# An antibody against a coil-containing protein

The antibody covers a surface of the coil-containing protein formed by two helical stretches and the charged loop between them, with the ends of the target chain at its margins. The binder is an Fv, made of heavy-chain (HC) and light-chain (LC) variable domains.

Target sequence: MRFELSQRVFRGKRMNHHQLEKDIQHLEHVISHISAEDRIPLSYWRNRIDSVSDAVRMPTQVNRIKRLNAALAALEERQKD

Starting design: VH: QVQLVQSGAEVKKPGSSVKVSCKASGGTLSIAEVSWVRQAPGQGLEWMGWIYLLEVIINYAQKFQGRVIITADESSNTAYMELNSLKSEDTAVYYCAKDDKKKDKKKGEIISIPFAIWGQGTMVTVSS VL: DIVLTQTPLSLPVSLGDQASISCRSSQSLVDSKGNNYLHWYLQKPGQSPKLLIYKASNRLSGVPDRFSGSGSGTDFTLKISRVEAEDLGVYFCSQATRDYPDTFGAGTKLELK

Predicted structure:
Amino acid sequence: MRFELSQRVFRGKRMNHHQLEKDIQHLEHVISHISAEDRIPLSYWRNRIDSVSDAVRMPTQVNRIKRLNAALAALEERQKD
Amino acid sequence: QVQLVQSGAEVKKPGSSVKVSCKASGGTLSIAEVSWVRQAPGQGLEWMGWIYLLEVIINYAQKFQGRVIITADESSNTAYMELNSLKSEDTAVYYCAKDDKKKDKKKGEIISIPFAIWGQGTMVTVSS
Amino acid sequence: DIVLTQTPLSLPVSLGDQASISCRSSQSLVDSKGNNYLHWYLQKPGQSPKLLIYKASNRLSGVPDRFSGSGSGTDFTLKISRVEAEDLGVYFCSQATRDYPDTFGAGTKLELK
């Protein structure tokens, strides 16, 4: 009973971490190419990063999200002058 | 250098559809904004819409809403424009165009330059 | 829609002349930082448009320095200090803001007298 429950929970968390990892990798790729002049507004990317941030629990992913937030915040600050 | 190569000329009957392809070489479309712009013979340029490939974000000019479908295939590095219910006034050269992004060395900011890189154009002739 | 009005529609010149082309926008194209989202293109016969100047006054790399852009807000000018044969063709201004659709001027044909 405990062995079967443990494996099901482990597999579910592994699938969630793989999907979340792909999303973080995507955002890390995109963030280096974003401009405040893009047709896609910075608020779109803010919402994307916030959504991933709400789901993240792994320490290494949390640190990567912090770096994404810092990069986006720098762009948002430049947009203000 | 990124180059955009479009599919060949097409002759179509009224009421039919055309699908024009735009393949990038020397770079990826995955982070690009790709626009479709047409030019009727002896006329100016008319924007039809654009796509941002990876997020699948699409905007159409209201004039073409319901007739135009803009898509992309990241694996083949190709964007597409399909125009349905063709009329004789749809006779034009159809262009794909993408933005270019440059890093401003002084400020370290990325600037975006729209319509910086153009395909060679695809002539679509609609006649009975 | 943002209307871009180019004048003149036809500009006959002799080689070596100075040429001046105007583009006027129905709405301001300048943002709070002073960026003007107005761009200039040259289309030679049988070719696609080619970018010359972006954001009103910035020459694209490889564009000769005889081309210059100026203006802000609603009124913009492209100047060619000494026209050469390779400069002949149709010049377009464009705007690409988040106010869809993107629009183009009707064009100015630079041609020999």

Binder residues carry HC or LC, and residues without a prefix belong to the target. Numbering runs sequentially along each chain and follows no antibody scheme. All structures and outcomes here are computational predictions, and real binding may differ.

Initially, the binder's CDR-H2 loop faces H26, Y44, W45 and R48 on the helices. CDR-H3 runs along the target loop near S35, E37 and D38, while CDR-H1 and CDR-L3 meet at R39. Each design adds substitutions to the running best, which at first is the starting sequence.

## The charged loop and its flanks

Design 1 combines HC I31→T, at a residue resting against H33, with HC S112→V, at one whose backbone hydrogen-bonds to E37. The pair is predicted to boost binding and becomes the running best. Both contacts survive, the valine adds packing against E37, and HC K101 gains a hydrogen bond to the H33 backbone. A closer fit along the loop may explain the gain, though neither substitution is tested alone.

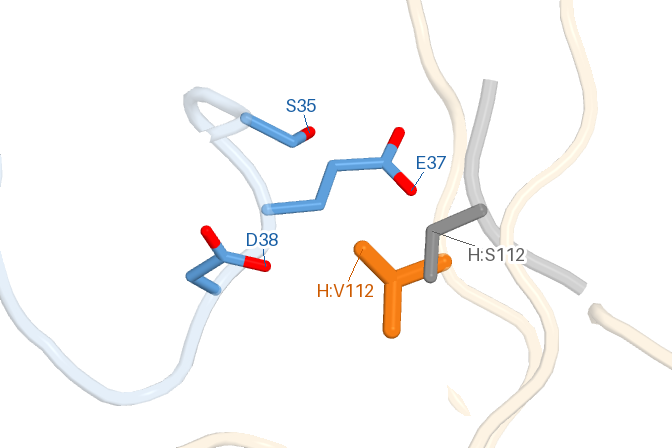
HC S112→V beside S35, E37 and D38, with the old side chain gray, the new one orange and target residues blue. Here and below, any dashes link polar atoms that lie close in one sampled model; some don't hold up in repeat predictions, and the text doesn't count them.

Design 2 makes HC E55→D, HC K101→R and LC R98→Q. HC E55 forms salt bridges with R8 and R48, hydrogen-bonds to H26 and Y44, and lies against Y44 and W45. HC K101 pairs with D38, and LC R98 bonds to the backbone of A36 and D38. Computed binding is essentially unchanged, and the running best stays. The shorter aspartate loses R8 but keeps R48, the arginine still pairs with D38, and the glutamine holds the D38 backbone. Enough of the original chemistry apparently remains.

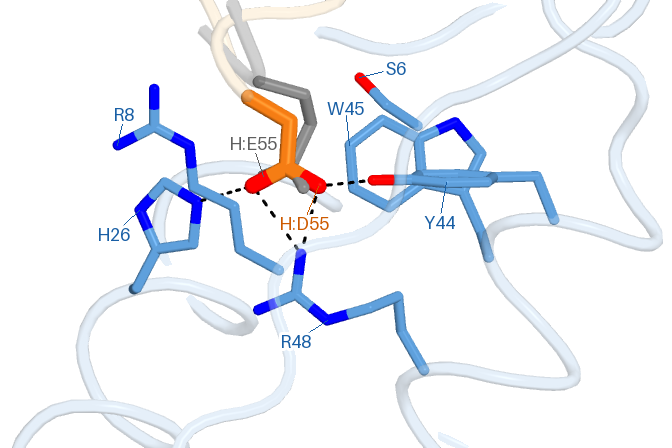
HC E55→D among R8, H26, Y44, W45 and R48.

In design 3, HC I58→L alters a residue that grazes L5, and LC D102→F replaces a salt-bridge partner of R39. Predicted affinity falls, so neither is kept. The leucine makes no lasting contact, while the phenylalanine lies against R39 without balancing its charge. HC D99 pairs with R39 instead, which seems insufficient compensation.

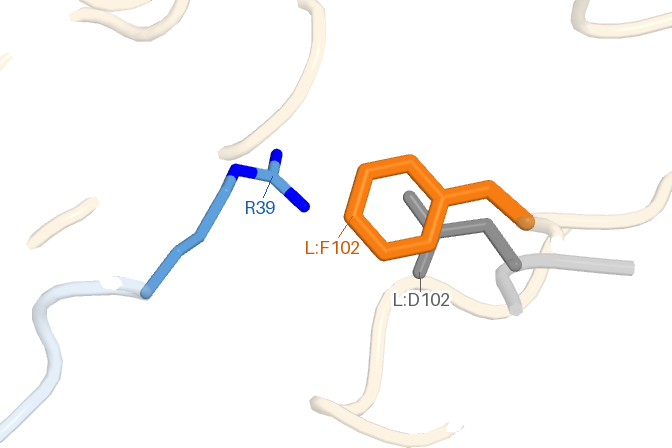
LC D102→F next to R39.

## The helical face and the rim

Design 4 applies HC E55→H to the acid bridging R8 and R48, and HC E109→D to a CDR-H3 residue touching R78. It is expected to be a far weaker binder and is set aside. No reliable bound arrangement emerges, so its contacts are unknown. A mostly neutral histidine would plausibly be a poor partner for the arginines.

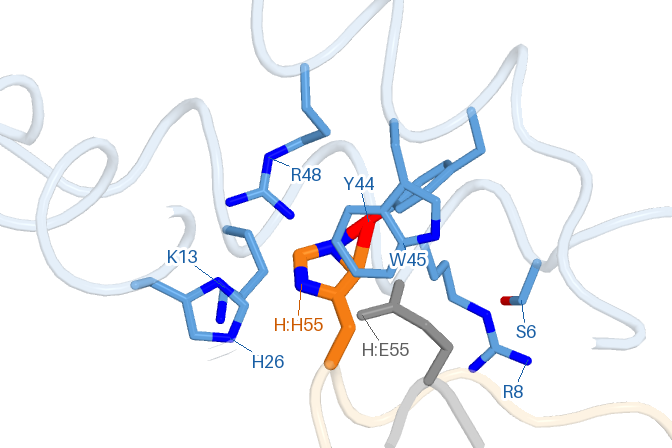
HC E55→H with R8, H26, Y44, W45 and R48.

Design 5 pairs HC E55→L, again facing R8 and R48, with LC D102→G, facing R39. These substitutions are predicted to destabilize the complex and are dropped. Leucine sits against H26, Y44 and W45 without the polar bonds of glutamate, and glycine no longer reaches the target. The lost salt bridges are the likely cost, though the two sites cannot be separated.

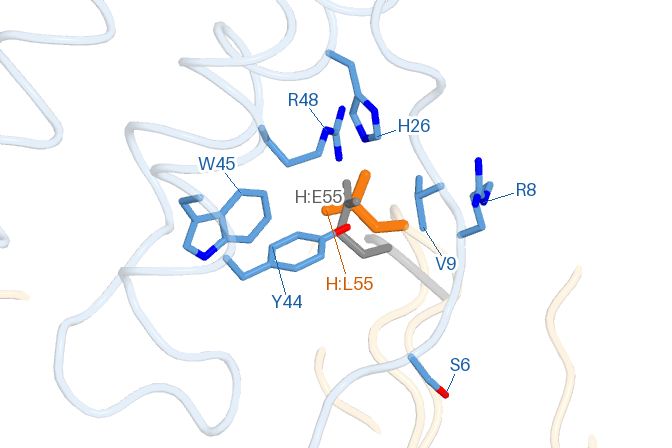
HC E55→L among R8, H26, Y44, W45 and R48.

Design 6 joins HC E55→L to HC I57→L and HC F115→P. Near the glutamate's salt bridges, HC I57 touches F3, I40 and Y44, while HC F115 only brushes R39. Computed binding goes down sharply, and the running best stands. With no dependable model of this complex, the cause is uncertain, but altered packing or a proline-constrained CDR-H3 could compound the lost charge.

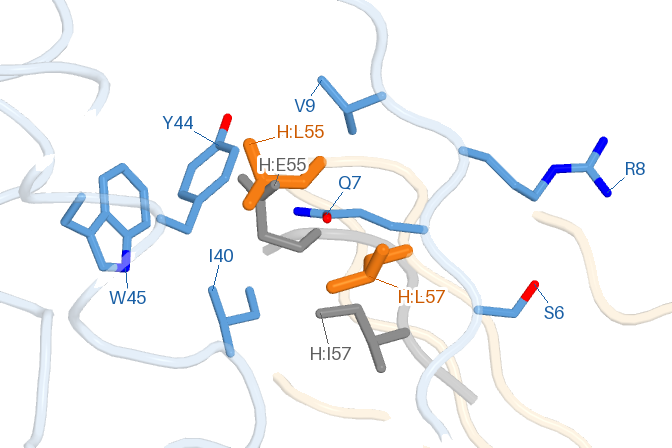
HC E55→L and HC I57→L with R8, I40, Y44 and W45.

Design 7 introduces HC L54→A, HC I110→L and LC K33→R. HC L54 touches H26 and V30, HC I110 holds S35, and LC K33 bonds to the R78 backbone beside Q79 and D81. Predicted affinity rises, and all three enter the running best. The alanine makes a backbone hydrogen bond to H26, the new leucine reaches H33 while keeping the backbone bond to S35, and the arginine retains the R78 bond. Less bulk in CDR-H2 and a reshaped CDR-H3 side chain may let the helix settle more comfortably.

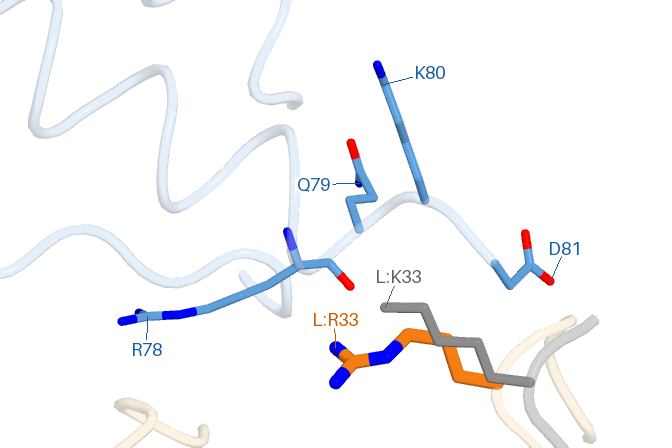
LC K33→R near R78, Q79, K80 and D81.

Design 8 makes HC L53→P, at a CDR-H2 position with no persistent target contact, and HC F115→L, at the fringe of R39. This combination is predicted to stabilize the complex and is carried forward. Neither new residue steadily touches the target, so contacts do not explain the gain. An effect on the shape of the binder's loops is possible.

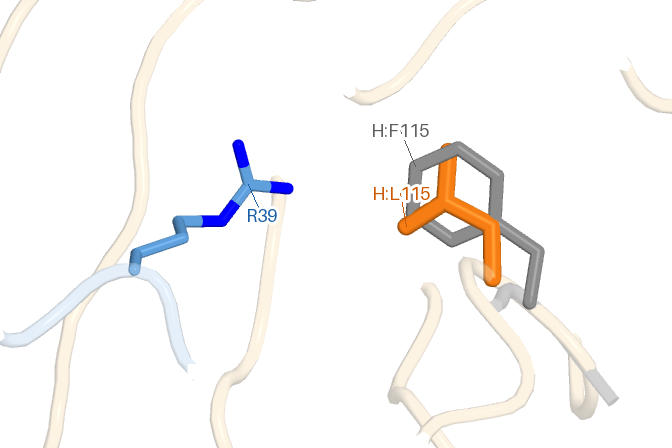
HC F115→L shown with R39.

In design 9, HC Y52→V replaces a ring lying against I40 and W45, and HC E55→W replaces the partner of R8 and R48. The pair is predicted to diminish binding greatly and is discarded. Valine scarcely reaches I40, and tryptophan touches H26, V30 and W45 without salt bridges. Added bulk at one site apparently cannot replace the missing charge and tyrosine packing.

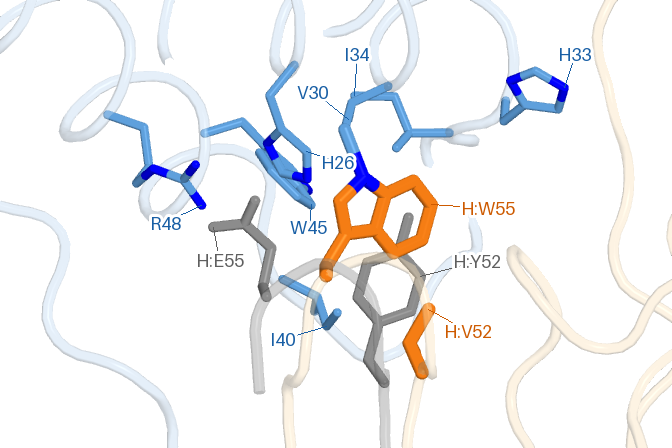
HC E55→W and HC Y52→V among H26, V30, I40, W45 and R48.

Design 10 revisits HC E55→D, between R8 and R48, now with HC L110→M at the contact with H33 and S35. Computed binding goes down, leaving design 8 as the running best. Aspartate again loses R8, and methionine keeps S35 but leaves H33. Because design 2 tolerates the aspartate, the methionine or the changed background may contribute.

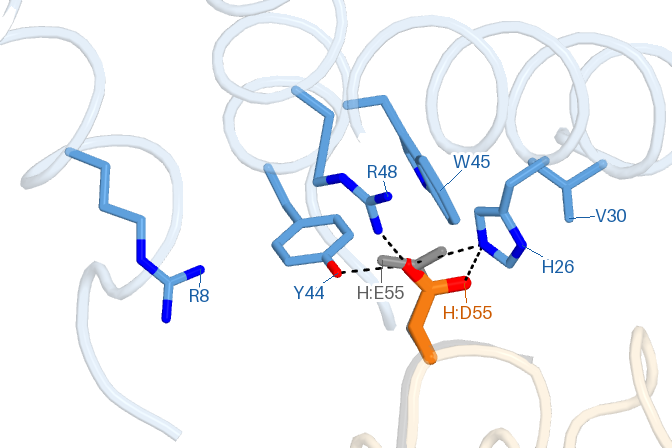
HC E55→D with R8, H26, V30, Y44, W45 and R48.

## The chain ends and the central surface

Design 11 restores a lysine with LC R33→K and adds LC Y100→F. In the running best, these residues touch D81 and R39, respectively. Predicted affinity holds about level, and neither is adopted. Lysine keeps D81 and bonds to the R78 backbone, while phenylalanine keeps R39 and reaches F3. The tyrosine hydroxyl therefore seems dispensable.

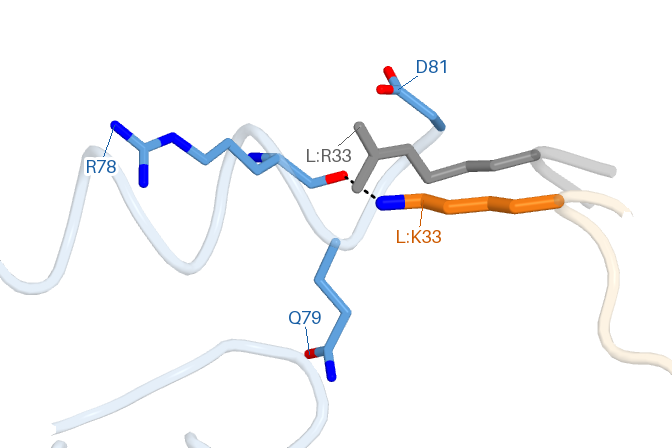
LC R33→K near R78, Q79 and D81.

Design 12 makes HC K101→Y and HC E109→N. The lysine pairs with D38 and bonds to the H33 backbone, and the glutamate rests against R78. The result is expected to be a weaker binder and is not kept. Tyrosine offers D38 only a hydrogen bond and loses H33, whereas asparagine still touches R78. Loss of the lysine's interactions is the likelier cause.

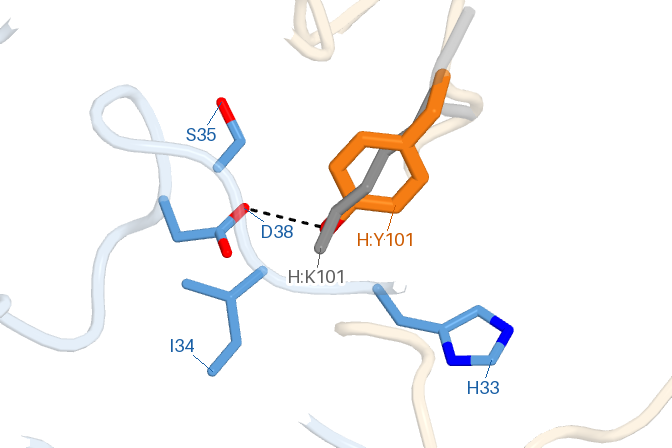
HC K101→Y beside H33, I34, S35 and D38.

In design 13, HC Y52→L changes the contact with I40 and W45, and HC I57→F changes that with L5, I40 and Y44. Predicted affinity falls steeply, and both are dropped. The new residues keep all these partners except L5, so the contacts hardly account for so large a loss. Side-chain shape probably matters here beyond simple hydrophobicity.

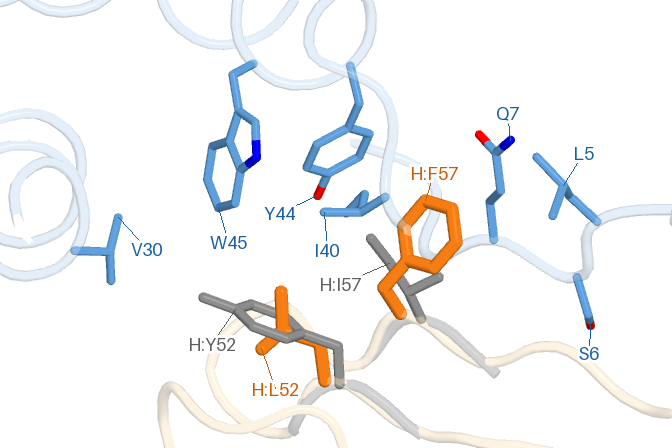
HC I57→F and HC Y52→L among L5, I40, Y44 and W45.

Design 14 alters two neighbors of E37: HC I111→L at a packing contact and LC K55→L at a salt bridge. Together they are predicted to destabilize the complex, so the running best remains. HC L111 only skims E37, LC L55 loses touch with the target, and the backbone bond from HC V112 disappears. E37 is probably left poorly supported.

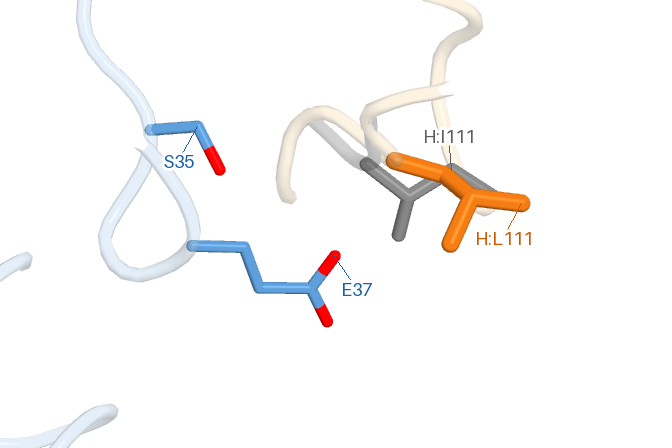
HC I111→L beside S35 and E37.

Design 15 combines HC E109→L, LC R33→K and LC Y100→R, at residues touching R78, D81 and R39, respectively. Computed binding scarcely moves, and the running best is retained. Leucine contacts L75 and R78, and HC D104 gains a salt bridge to R78. The lysine bonds to the R78 backbone but brings like charges close, and the arginine largely loses R39. These effects may cancel, or these positions may matter little.

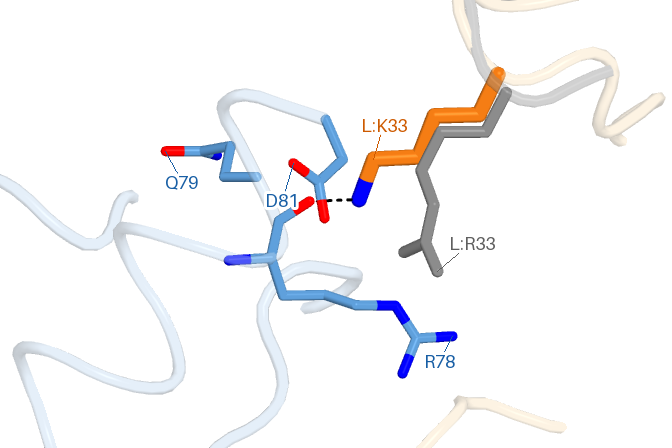
LC R33→K with R78, Q79 and D81.

Design 16 makes HC T31→A, LC N35→D and LC R98→T. HC T31 lies against V30 and H33, LC N35 grazes E37, and LC R98 now only brushes A36 and Q79. The set is predicted to diminish binding and is left behind. Alanine loses V30, aspartate sits near the similarly charged E37, and threonine just reaches M1. Reduced packing and charge repulsion are both plausible causes.

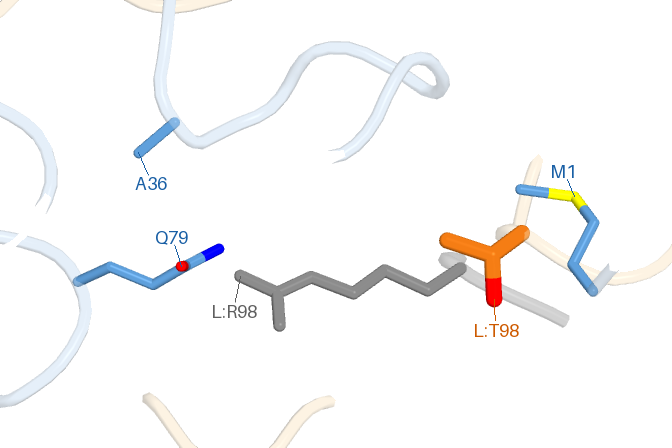
LC R98→T with M1, A36 and Q79.

Design 17 introduces HC A54→Y, where the backbone now bonds to R8, and HC V112→Q, at the E37 contact. It is expected to be a much weaker binder and is not adopted. Tyrosine touches H26, H29 and V30, and glutamine adds bonds to the backbone of D38 and R39. However, HC E33 loses its bonds to R39, and HC L110 its bond to S35. The larger side chains may gain contacts by displacing more valuable ones.

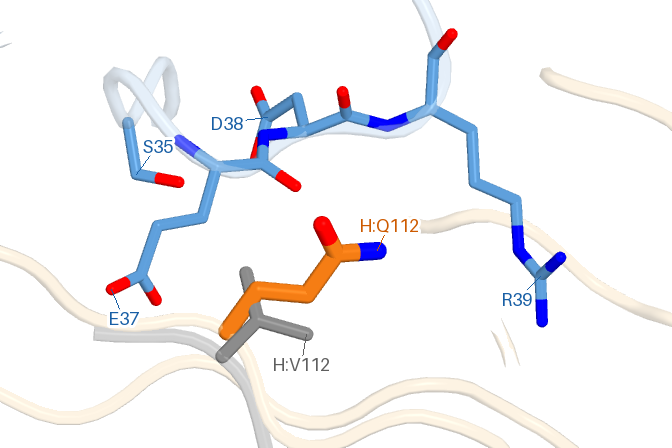
HC V112→Q beside S35, E37, D38 and R39.

## The whole interface

Design 8 is the overall best, with a confidently modelled interface and much stronger predicted binding than the start. It carries HC I31→T, HC L53→P, HC L54→A, HC I110→L, HC S112→V, HC F115→L and LC K33→R.

Final design: VH: QVQLVQSGAEVKKPGSSVKVSCKASGGTLSTAEVSWVRQAPGQGLEWMGWIYPAEVIINYAQKFQGRVIITADESSNTAYMELNSLKSEDTAVYYCAKDDKKKDKKKGELIVIPLAIWGQGTMVTVSS VL: DIVLTQTPLSLPVSLGDQASISCRSSQSLVDSRGNNYLHWYLQKPGQSPKLLIYKASNRLSGVPDRFSGSGSGTDFTLKISRVEAEDLGVYFCSQATRDYPDTFGAGTKLELK

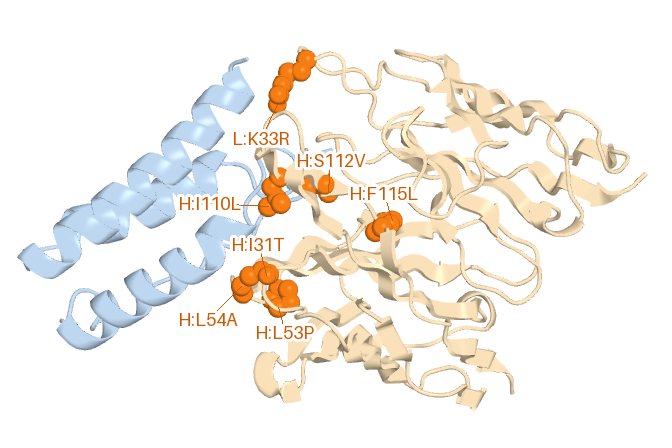
The final complex, with the target pale blue, the binder pale orange and side chains that differ from the start as orange spheres.

The predictions favor a binder that matches this target's charges: an acid at HC 55, preferably glutamate, for R8 and R48; acids at HC 33 and LC 102 for R39; and bases at HC 101 for D38 and LC 55 for E37. Around I40, Y44 and W45, they favor tyrosine at HC 52 and isoleucine at HC 57. Along the stretch from H33 to E37, they favor leucine, isoleucine and valine at HC 110 to 112, with the backbone hydrogen bonds intact. Threonine at HC 31, proline at HC 53, alanine at HC 54 and leucine at HC 115 accompany the gains, while LC 33, LC 100 and HC 109 appear more permissive.

Because the substitutions come in groups, each preference is an inference. The predictions argue against removing the central charge pairs, placing an acid near E37, reshaping HC 52 and HC 57 together, or enlarging both HC 54 and HC 112.